Substitutions in a nanobody directed at an ArsR family regulator

The target is an ArsR family transcriptional regulator from Oceanospirillales, or possibly one domain of it: MTPVELMKLLADETRLTSVIAMKSGPRCVCDLMEILQLSQPKVSRHLAILREAGLVETERRGQWVYYSLVPQLPAWVDQTINALAPVVIESVMESTPGITITPGESSACC

The starting nanobody, numbered sequentially along its chain, is: DVQLQESGGGLVQAGGSLRLSCAASGSISSMQLVGWWRQAPGKEREFVARILGDKSIRLADSVKGRFTISIDSAENTLALQMNRLKPEDTAVYYCFAWYNNGYWGQGTQVTVSS

Co-folded model of the target and the binder:
Amino acid sequence: MTPVELMKLLADETRLTSVIAMKSGPRCVCDLMEILQLSQPKVSRHLAILREAGLVETERRGQWVYYSLVPQLPAWVDQTINALAPVVIESVMESTPGITITPGESSACC
Amino acid sequence: DVQLQESGGGLVQAGGSLRLSCAASGSISSMQLVGWWRQAPGKEREFVARILGDKSIRLADSVKGRFTISIDSAENTLALQMNRLKPEDTAVYYCFAWYNNGYWGQGTQVTVSS
């Protein structure tokens, strides 16, 4: 992955917020729909882009699919995401009152 | 896991002051973001103030000039000094920290009487 490829992936508010939300651990589509305030088809489309680019992976847990960041990302990729996280979290929590991003806090998967 | 514990809430008259503290199980000065949010009865949780890892500070417009946020490195606490309190500042105040994940405290009640 090149720096430009990463920047193009993150140059979308939905994808950027999804990546930051997954820093706290795996998320099902319903979690991401709530955080992003978007429909399932829109969220799934962006997750597919992230998965195809190799930034996100999936795991089936019973009848649900969970999305997470690939566990051994290059250090510069991981550091870029970490640098963006506090700014993105602040923005999300300001523009969508009541939304929280916490470990182990997830709604029931749809 | 980062555990957060708020203290310093209470009942105060309008125009008065309170100082909230948030203790953490990890080093507060090493967090990527630490801050305060609040939730009034019947309202959604809203931003109050935060400090980023580069130590830049932001406060909500509604509290600017009245509230001050700081880190006490010696005590490993995040503080919120609240001056010239108004009844509309009445809320449960929550400490929040981000370090590769987000963590909330249990909240402390602040009640401002007129």
């Amino acid at each position: 992955m090149t720096p430009v490829e990463l920047m193009k992936l993150l140059a979308d508010e939905t994808r950027l917020t999804s990546v930051i939300a997954m820093k706290s651990g795996p998320r099902c589509v319903c979690d991401l729909m709530e955080i992003l305030q978007l429909s399932q088809p829109k969220v799934s489309r962006h997750l597919a882009i992230l998965r195809e680019a190799g930034l996100v992976e999936t795991e089936r847990r019973g009848q649900w699919v969970y999305y997470s960041l690939v566990p051994q990302l290059p250090a510069w990729v991981d550091q870029t995401i970490n640098a963006l996280a506090p700014v993105v979290i602040e923005s999300v929590m300001e523009s969508t009152p009541g939304i929280t991003i916490t470990p182990g806090e997830s709604s029931a998967c749809c | 896991d980062v555990q957060l514990q708020e203290s310093g809430g209470g009942l105060v008259q309008a125009g008065g002051s309170l100082r909230l503290s948030c203790a953490a199980s990890g080093s507060i000065s090493s967090m990527q973001l630490v801050g305060w949010w609040r939730q009034a009865p019947g309202k959604e949780r809203e931003f109050v103030a935060r400090i980023l890892g580069d130590k830049s500070i932001r406060l909500a417009d509604s509290v600017k000039g009245r509230f001050t946020i700081s880190i006490d490195s010696a005590e490993n606490t995040l503080a919120l000094q609240m001056n010239r309190l108004k009844p509309e500042d009445t809320a449960v105040y929550y400490c929040f920290a981000w370090y590769n994940n987000g963590y909330w405290g249990q909240g402390t009640q602040v009640t401002v009487s007129s």

All structures and outcomes here are predictions from computation, and none has been tested by experiment.

The first design makes the substitution Q32→H in the binder's CDR1, where glutamine hydrogen-bonds to the backbone of target N82 and packs on P86. Against the starting sequence, which serves as the incumbent, predicted binding is weaker. The variant has no reliable pose, but a rigid imidazole may fit less readily here than a flexible amide.

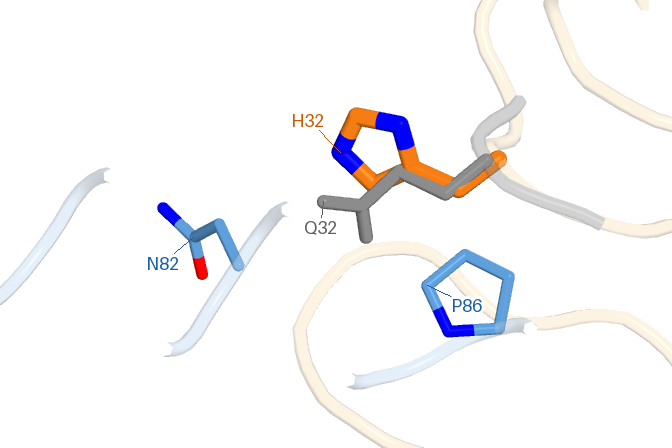
Q32→H beside target N82 and P86, with the old side chain in gray, the new one in orange and target residues in blue. The close-ups each come from a single predicted structure, whose polar contacts are dashed; the text counts only contacts that most of the models share.

The next design is L52→T/W98→D. Binder L52, in CDR2, only grazes target P86 and E90, whereas W98, in CDR3, lies against target I20, K23, A85, I89 and I101. In this variant the modelled interaction is weakened, and the binder cannot be placed with confidence. Putting a small carboxylate on a largely nonpolar patch is a plausible cause, although the threonine may contribute.

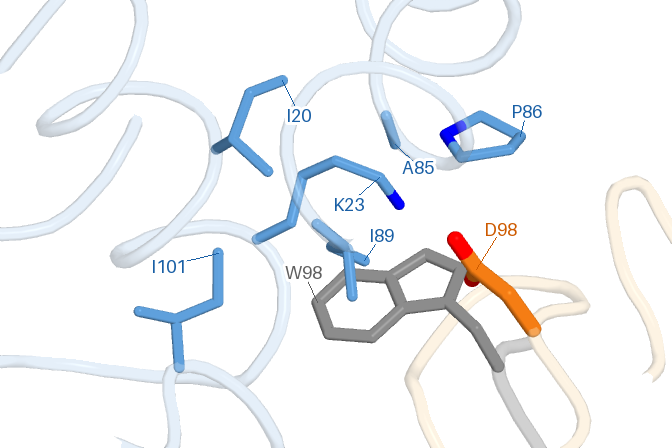
W98→D with target I20, K23, A85, P86, I89 and I101.

In L33→Q/N100→W, the binder exchanges a CDR1 leucine that packs on target P86 and a CDR3 asparagine that brushes target K23, S24 and N82. Relative to the incumbent, the pair makes the predicted interaction weaker. No dependable pose emerges. Glutamine may be too polar for the proline ring, or tryptophan too bulky for its site.

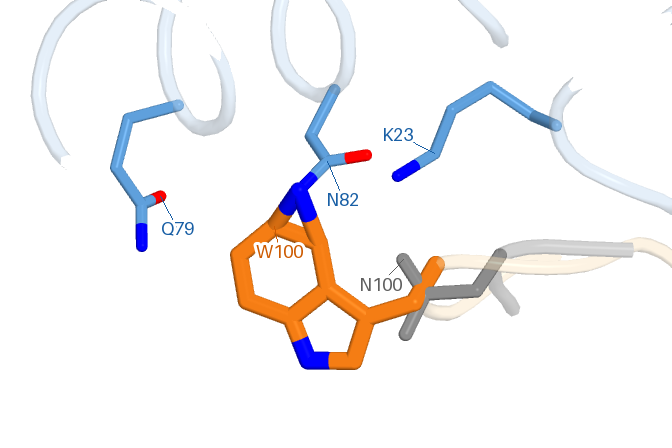
N100→W near target K23, Q79 and N82.

R50→K/L52→E alters CDR2, where binder R50 packs on target E90 and forms a salt bridge with it, and L52 lies at the edge of P86 and E90. Compared with the incumbent, computed binding is weaker. The geometry is uncertain, but lysine lacks arginine's broad hydrogen-bonding group, and the added glutamate could repel target E90.

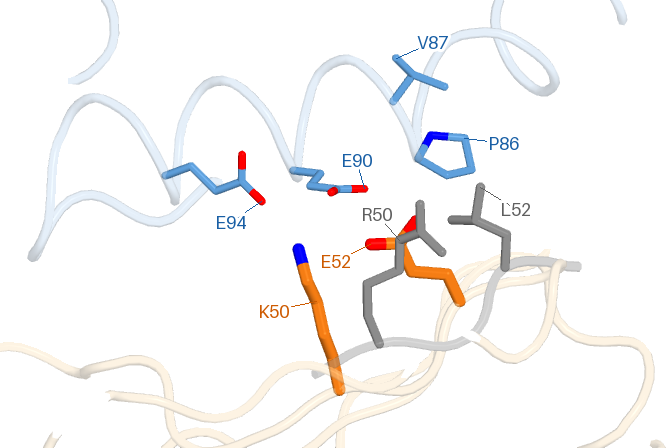
R50→K/L52→E with target P86, V87, E90 and E94.

W98→K acts alone on the binder tryptophan that covers target I20, K23, A85, I89 and I101. The interaction is predicted to be weakened. Although no trustworthy pose results, the loss belongs to this position. Lysine probably cannot replace a broad ring on nonpolar side chains, and it would bring like charge near target K23.

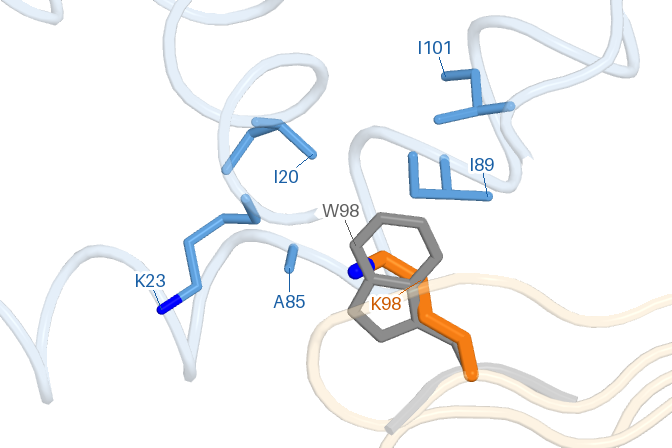
W98→K laid onto the earlier design's pose, with target I20, K23, A85, I89 and I101.

N101→Q lengthens a binder CDR3 side chain that hydrogen-bonds to the backbone of target S24 and packs on S24 and P103. The substitution leaves the predicted interaction about as strong as before, and the incumbent stays. The exact reach of this amide seems to matter little, though an uncertain pose leaves open whether the hydrogen bond survives.

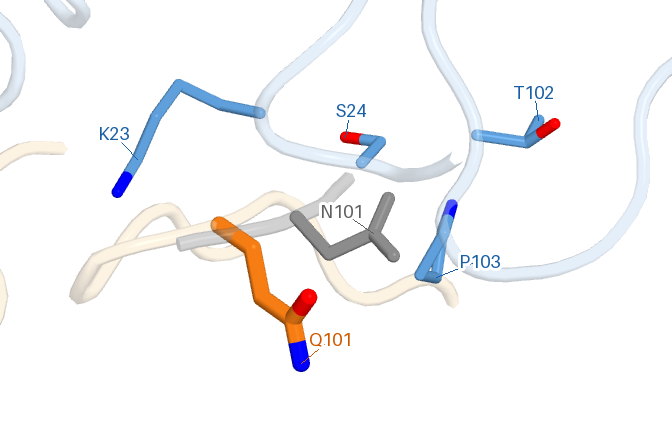
N101→Q among target K23, S24, T102 and P103.

W98→D/N100→Y replaces both the binder tryptophan on the patch around target I89 and the asparagine that skims target K23, S24 and N82. Set against the incumbent, modelled binding is weaker. There is no settled pose to inspect, but an aromatic ring at binder position 100 apparently does not make up for aspartate at 98.

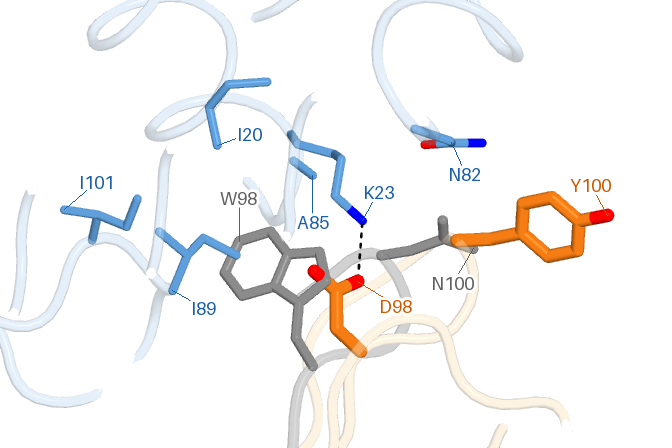
W98→D/N100→Y with target I20, K23, N82, A85, I89 and I101.

G102→K/Y103→L changes the end of CDR3. Binder G102 has only glancing contact with target I101, T102 and P103, and binder Y103 packs on target P103. In this variant the predicted interaction is weakened, with no well-defined pose. A side chain in place of glycine could crowd the target loop or restrict the binder's backbone, but the leucine's share is unknown.

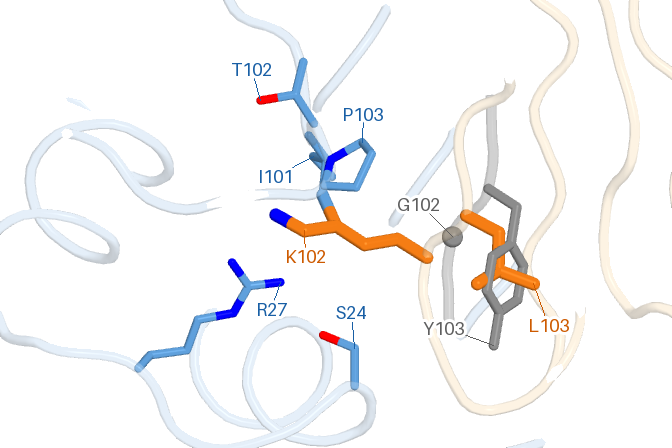
G102→K/Y103→L near target S24, R27, I101, T102 and P103.

Y103→E by itself trades the binder ring resting on target P103 for a carboxylate. Relative to the incumbent, it makes the computed interaction neither clearly stronger nor weaker, and it is not adopted. The pose is doubtful, yet tolerance of so different a residue suggests that the ring contributes little.

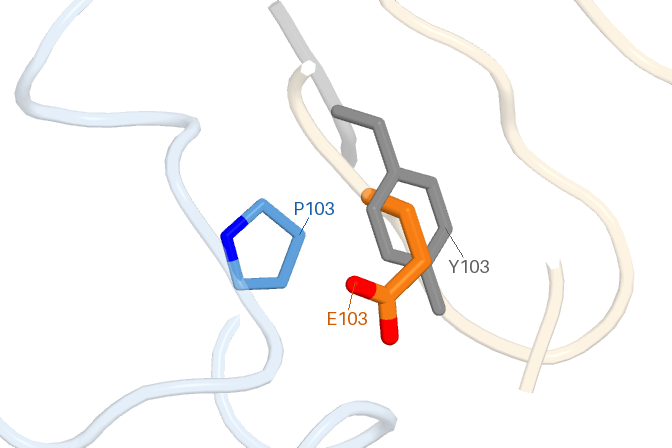
Y103→E beside target P103.

Q32→I puts a branched hydrocarbon in place of the binder amide that contacts target P86 and the backbone of N82. Versus the incumbent, predicted binding is weaker. The new contacts cannot be assigned reliably. Since histidine also falls short, this site may prefer glutamine's combination of flexibility and a polar tip.

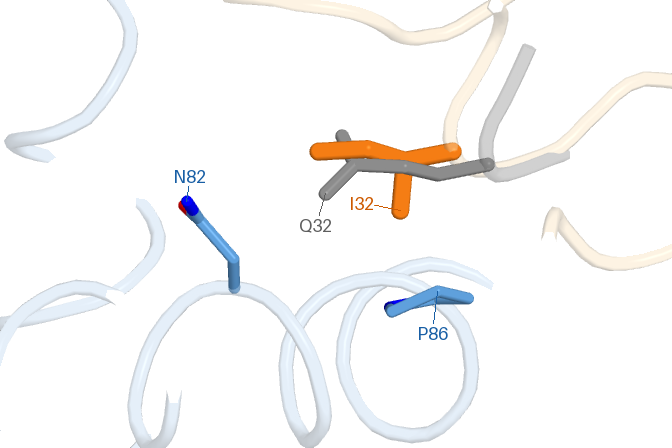
Q32→I beside target N82 and P86.

L52→Y enlarges the binder CDR2 residue that scarcely reaches target P86 and E90. The modelled interaction is greatly strengthened, and this design becomes the incumbent. Y52 packs on target P86, V87 and E90 and hydrogen-bonds to E90. Tyrosine probably suits this stretch of helix because its ring covers nonpolar surface while its hydroxyl can engage the neighboring carboxylate. The threonine and glutamate tried earlier offer no such ring.

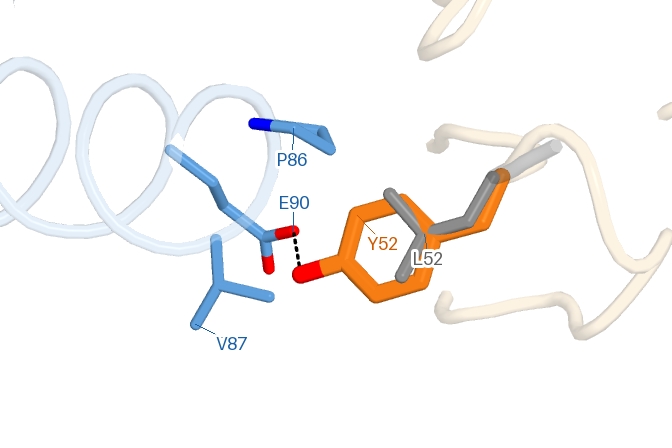
L52→Y with target P86, V87 and E90.

W98→Y/N101→A is built on the Y52 design, in which binder W98 packs on target I20, A85, I89 and I101, and binder N101 on target S24 and P103. The pair makes the predicted interaction stronger, and both substitutions pass into the new incumbent. Y98 keeps target A85 and I89, while A101 lies against target T102 and P103. Binder N100 gains packing on target K23, and binder G102 forms a backbone-to-backbone hydrogen bond with target I101, although framework E44 loses touch with target G98. The smaller side chains may let CDR3 settle closer to the target loop, but neither can be credited separately.

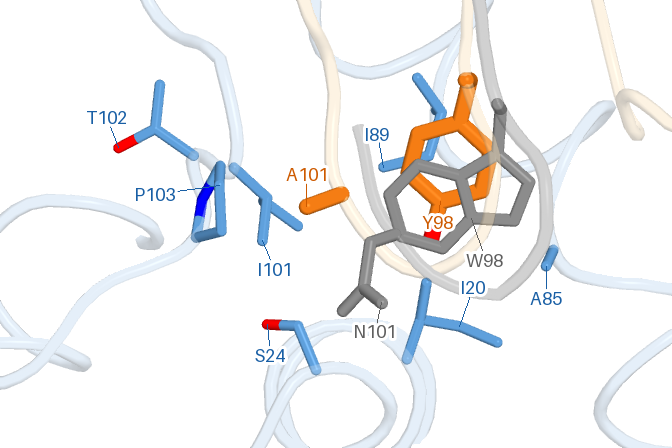
W98→Y/N101→A with target I20, S24, A85, I89, I101, T102 and P103.

R58→M/N100→M replaces a binder CDR2 arginine that forms salt bridges with target E90 and E94, along with the asparagine now packed on target K23 and S24. Against the incumbent, computed binding is much weaker. M58 makes only slight contact with E90, whereas M100 keeps the packing and has a backbone hydrogen bond to S24. The lost charge pairing is therefore the likelier cause, though it is not tested alone.

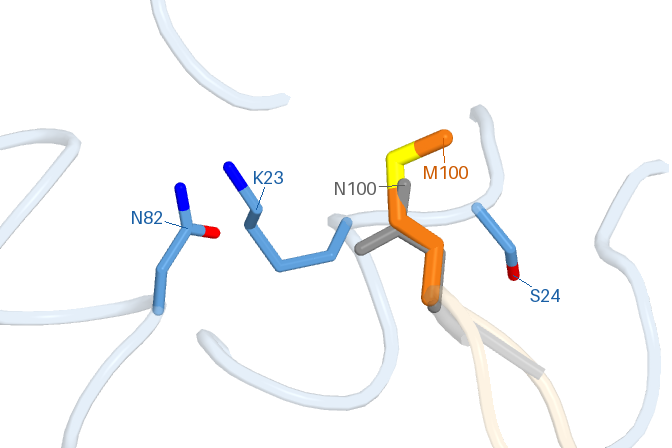
N100→M with target K23, S24 and N82.

Y52→G removes the binder side chain that packs on target P86, V87 and E90 and hydrogen-bonds to E90. In this variant the predicted interaction is sharply weakened. Glycine makes no lasting contact with the target. It may also loosen CDR2, but together with the gain over leucine, the result points to the tyrosine side chain as an anchor.

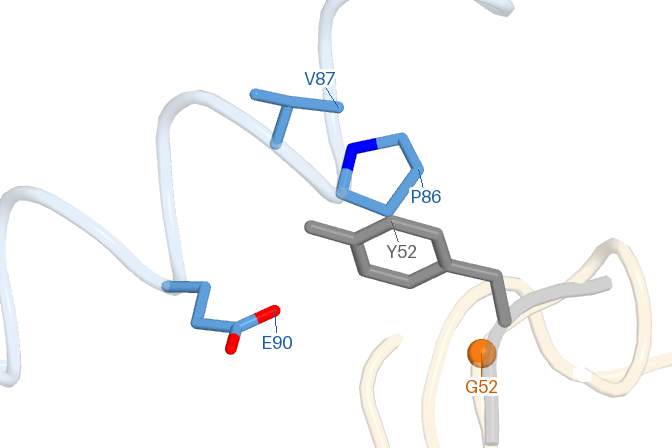
Y52→G with target P86, V87 and E90.

L33→Q/Y98→M changes the binder leucine on target P86 and the tyrosine on target A85 and I89. Relative to the incumbent, the pair makes the modelled interaction far weaker, and no convincing pose is found. Methionine is nonpolar but lacks a flat, rigid face, while glutamine adds polarity beside the proline. Either could be responsible.

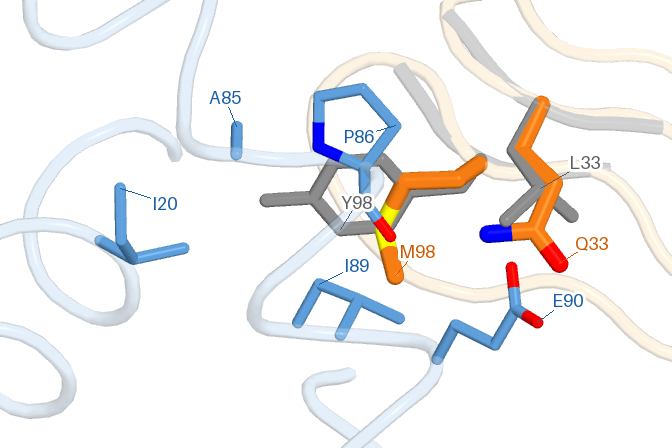
L33→Q/Y98→M laid onto the earlier design's pose, with target I20, A85, P86, I89 and E90.

L33→R changes only the binder leucine that packs on target P86. Compared with the incumbent, predicted binding is much weaker. Without a secure pose the reason is tentative, but this result and both designs containing Q33 fit a need for a compact nonpolar residue. The nearby target E90 does not appear to compensate for placing a long, charged side chain here.

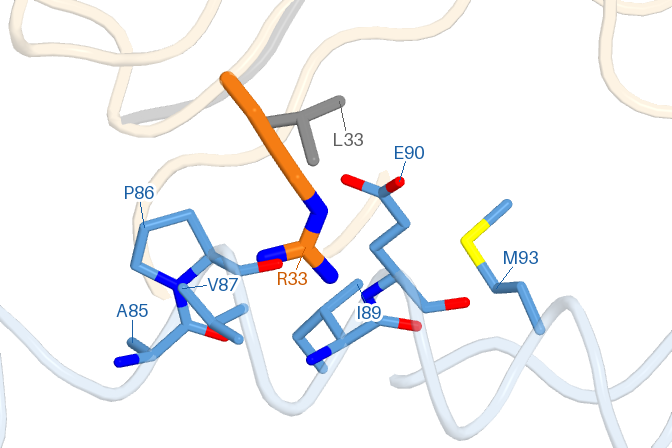
L33→R laid onto the earlier design's pose, with target A85, P86, V87, I89, E90 and M93.

Y98→P/G102→H replaces the binder ring on target A85 and I89 and the glycine whose backbone pairs with target I101. The computed interaction is severely weakened, and the binder's placement is unresolved. Proline removes the aromatic face and constrains the backbone, while histidine adds bulk where the chains approach closely, so either might distort CDR3.

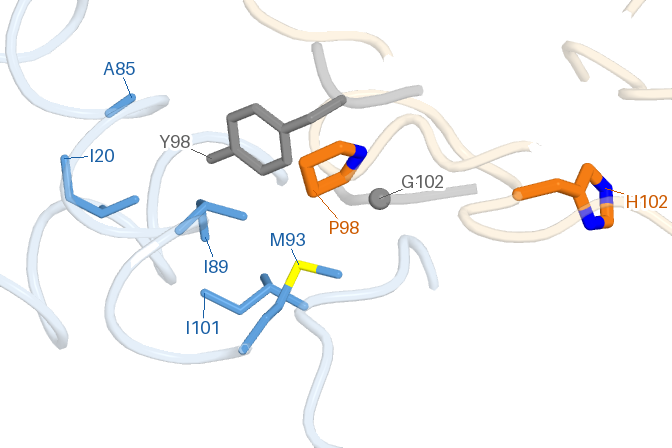
Y98→P/G102→H laid onto the earlier design's pose, with target I20, A85, I89, M93 and I101.

R58→E/Y103→I reverses the binder charge paired with target E90 and E94 and replaces the ring on target P103. Relative to the incumbent, it makes the predicted interaction far weaker, with no reliable pose. Repulsion between glutamates is the likelier explanation, since binder position 103 tolerated a drastic change earlier, but the isoleucine cannot be excluded.

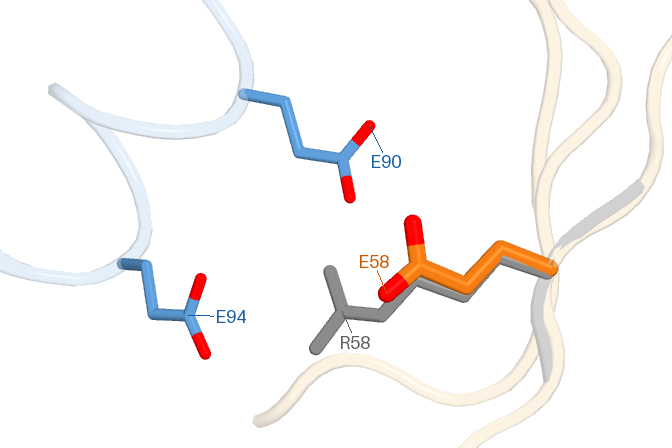
R58→E facing target E90 and E94.

The best design overall carries L52→Y/W98→Y/N101→A. It is predicted to bind far more strongly than the starting nanobody, and its modelled interface is of moderate confidence.

Its sequence is: DVQLQESGGGLVQAGGSLRLSCAASGSISSMQLVGWWRQAPGKEREFVARIYGDKSIRLADSVKGRFTISIDSAENTLALQMNRLKPEDTAVYYCFAYYNAGYWGQGTQVTVSS

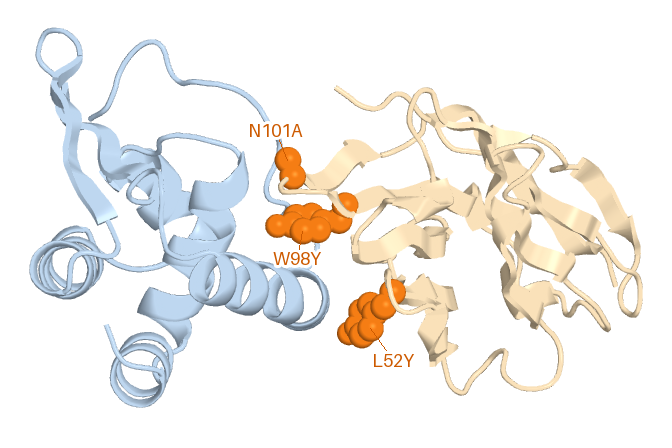
The final complex, with the target in pale blue, the binder in pale orange and the side chains that differ from the start as orange spheres.

The predictions favor a binder that covers the nonpolar face of the target helix from A85 to E94 and complements its glutamates. The clearest preference is for tyrosine at binder position 52, packing on target P86 and V87 and hydrogen-bonding to E90. Leucine at 33 and glutamine at 32 also rest on target P86, and arginines at 50 and 58 supply positive charge to the acidic site formed by target E90 and E94. An aromatic residue is favored at binder position 98, over target A85 and I89. Binder F96, W37 and W104 cover target M93, although they were never varied.

Beside the target loop from I101 to P103, the favored design has small residues, alanine at binder position 101 and glycine at 102, while position 103 appears more permissive. The predictions argue against charge at binder positions 33 and 98, histidine or isoleucine at 32, and loss of the ring at 52. On the less direct evidence of paired substitutions, they also discourage bulk at 102, loss of either arginine, and acidic side chains facing the target's glutamates.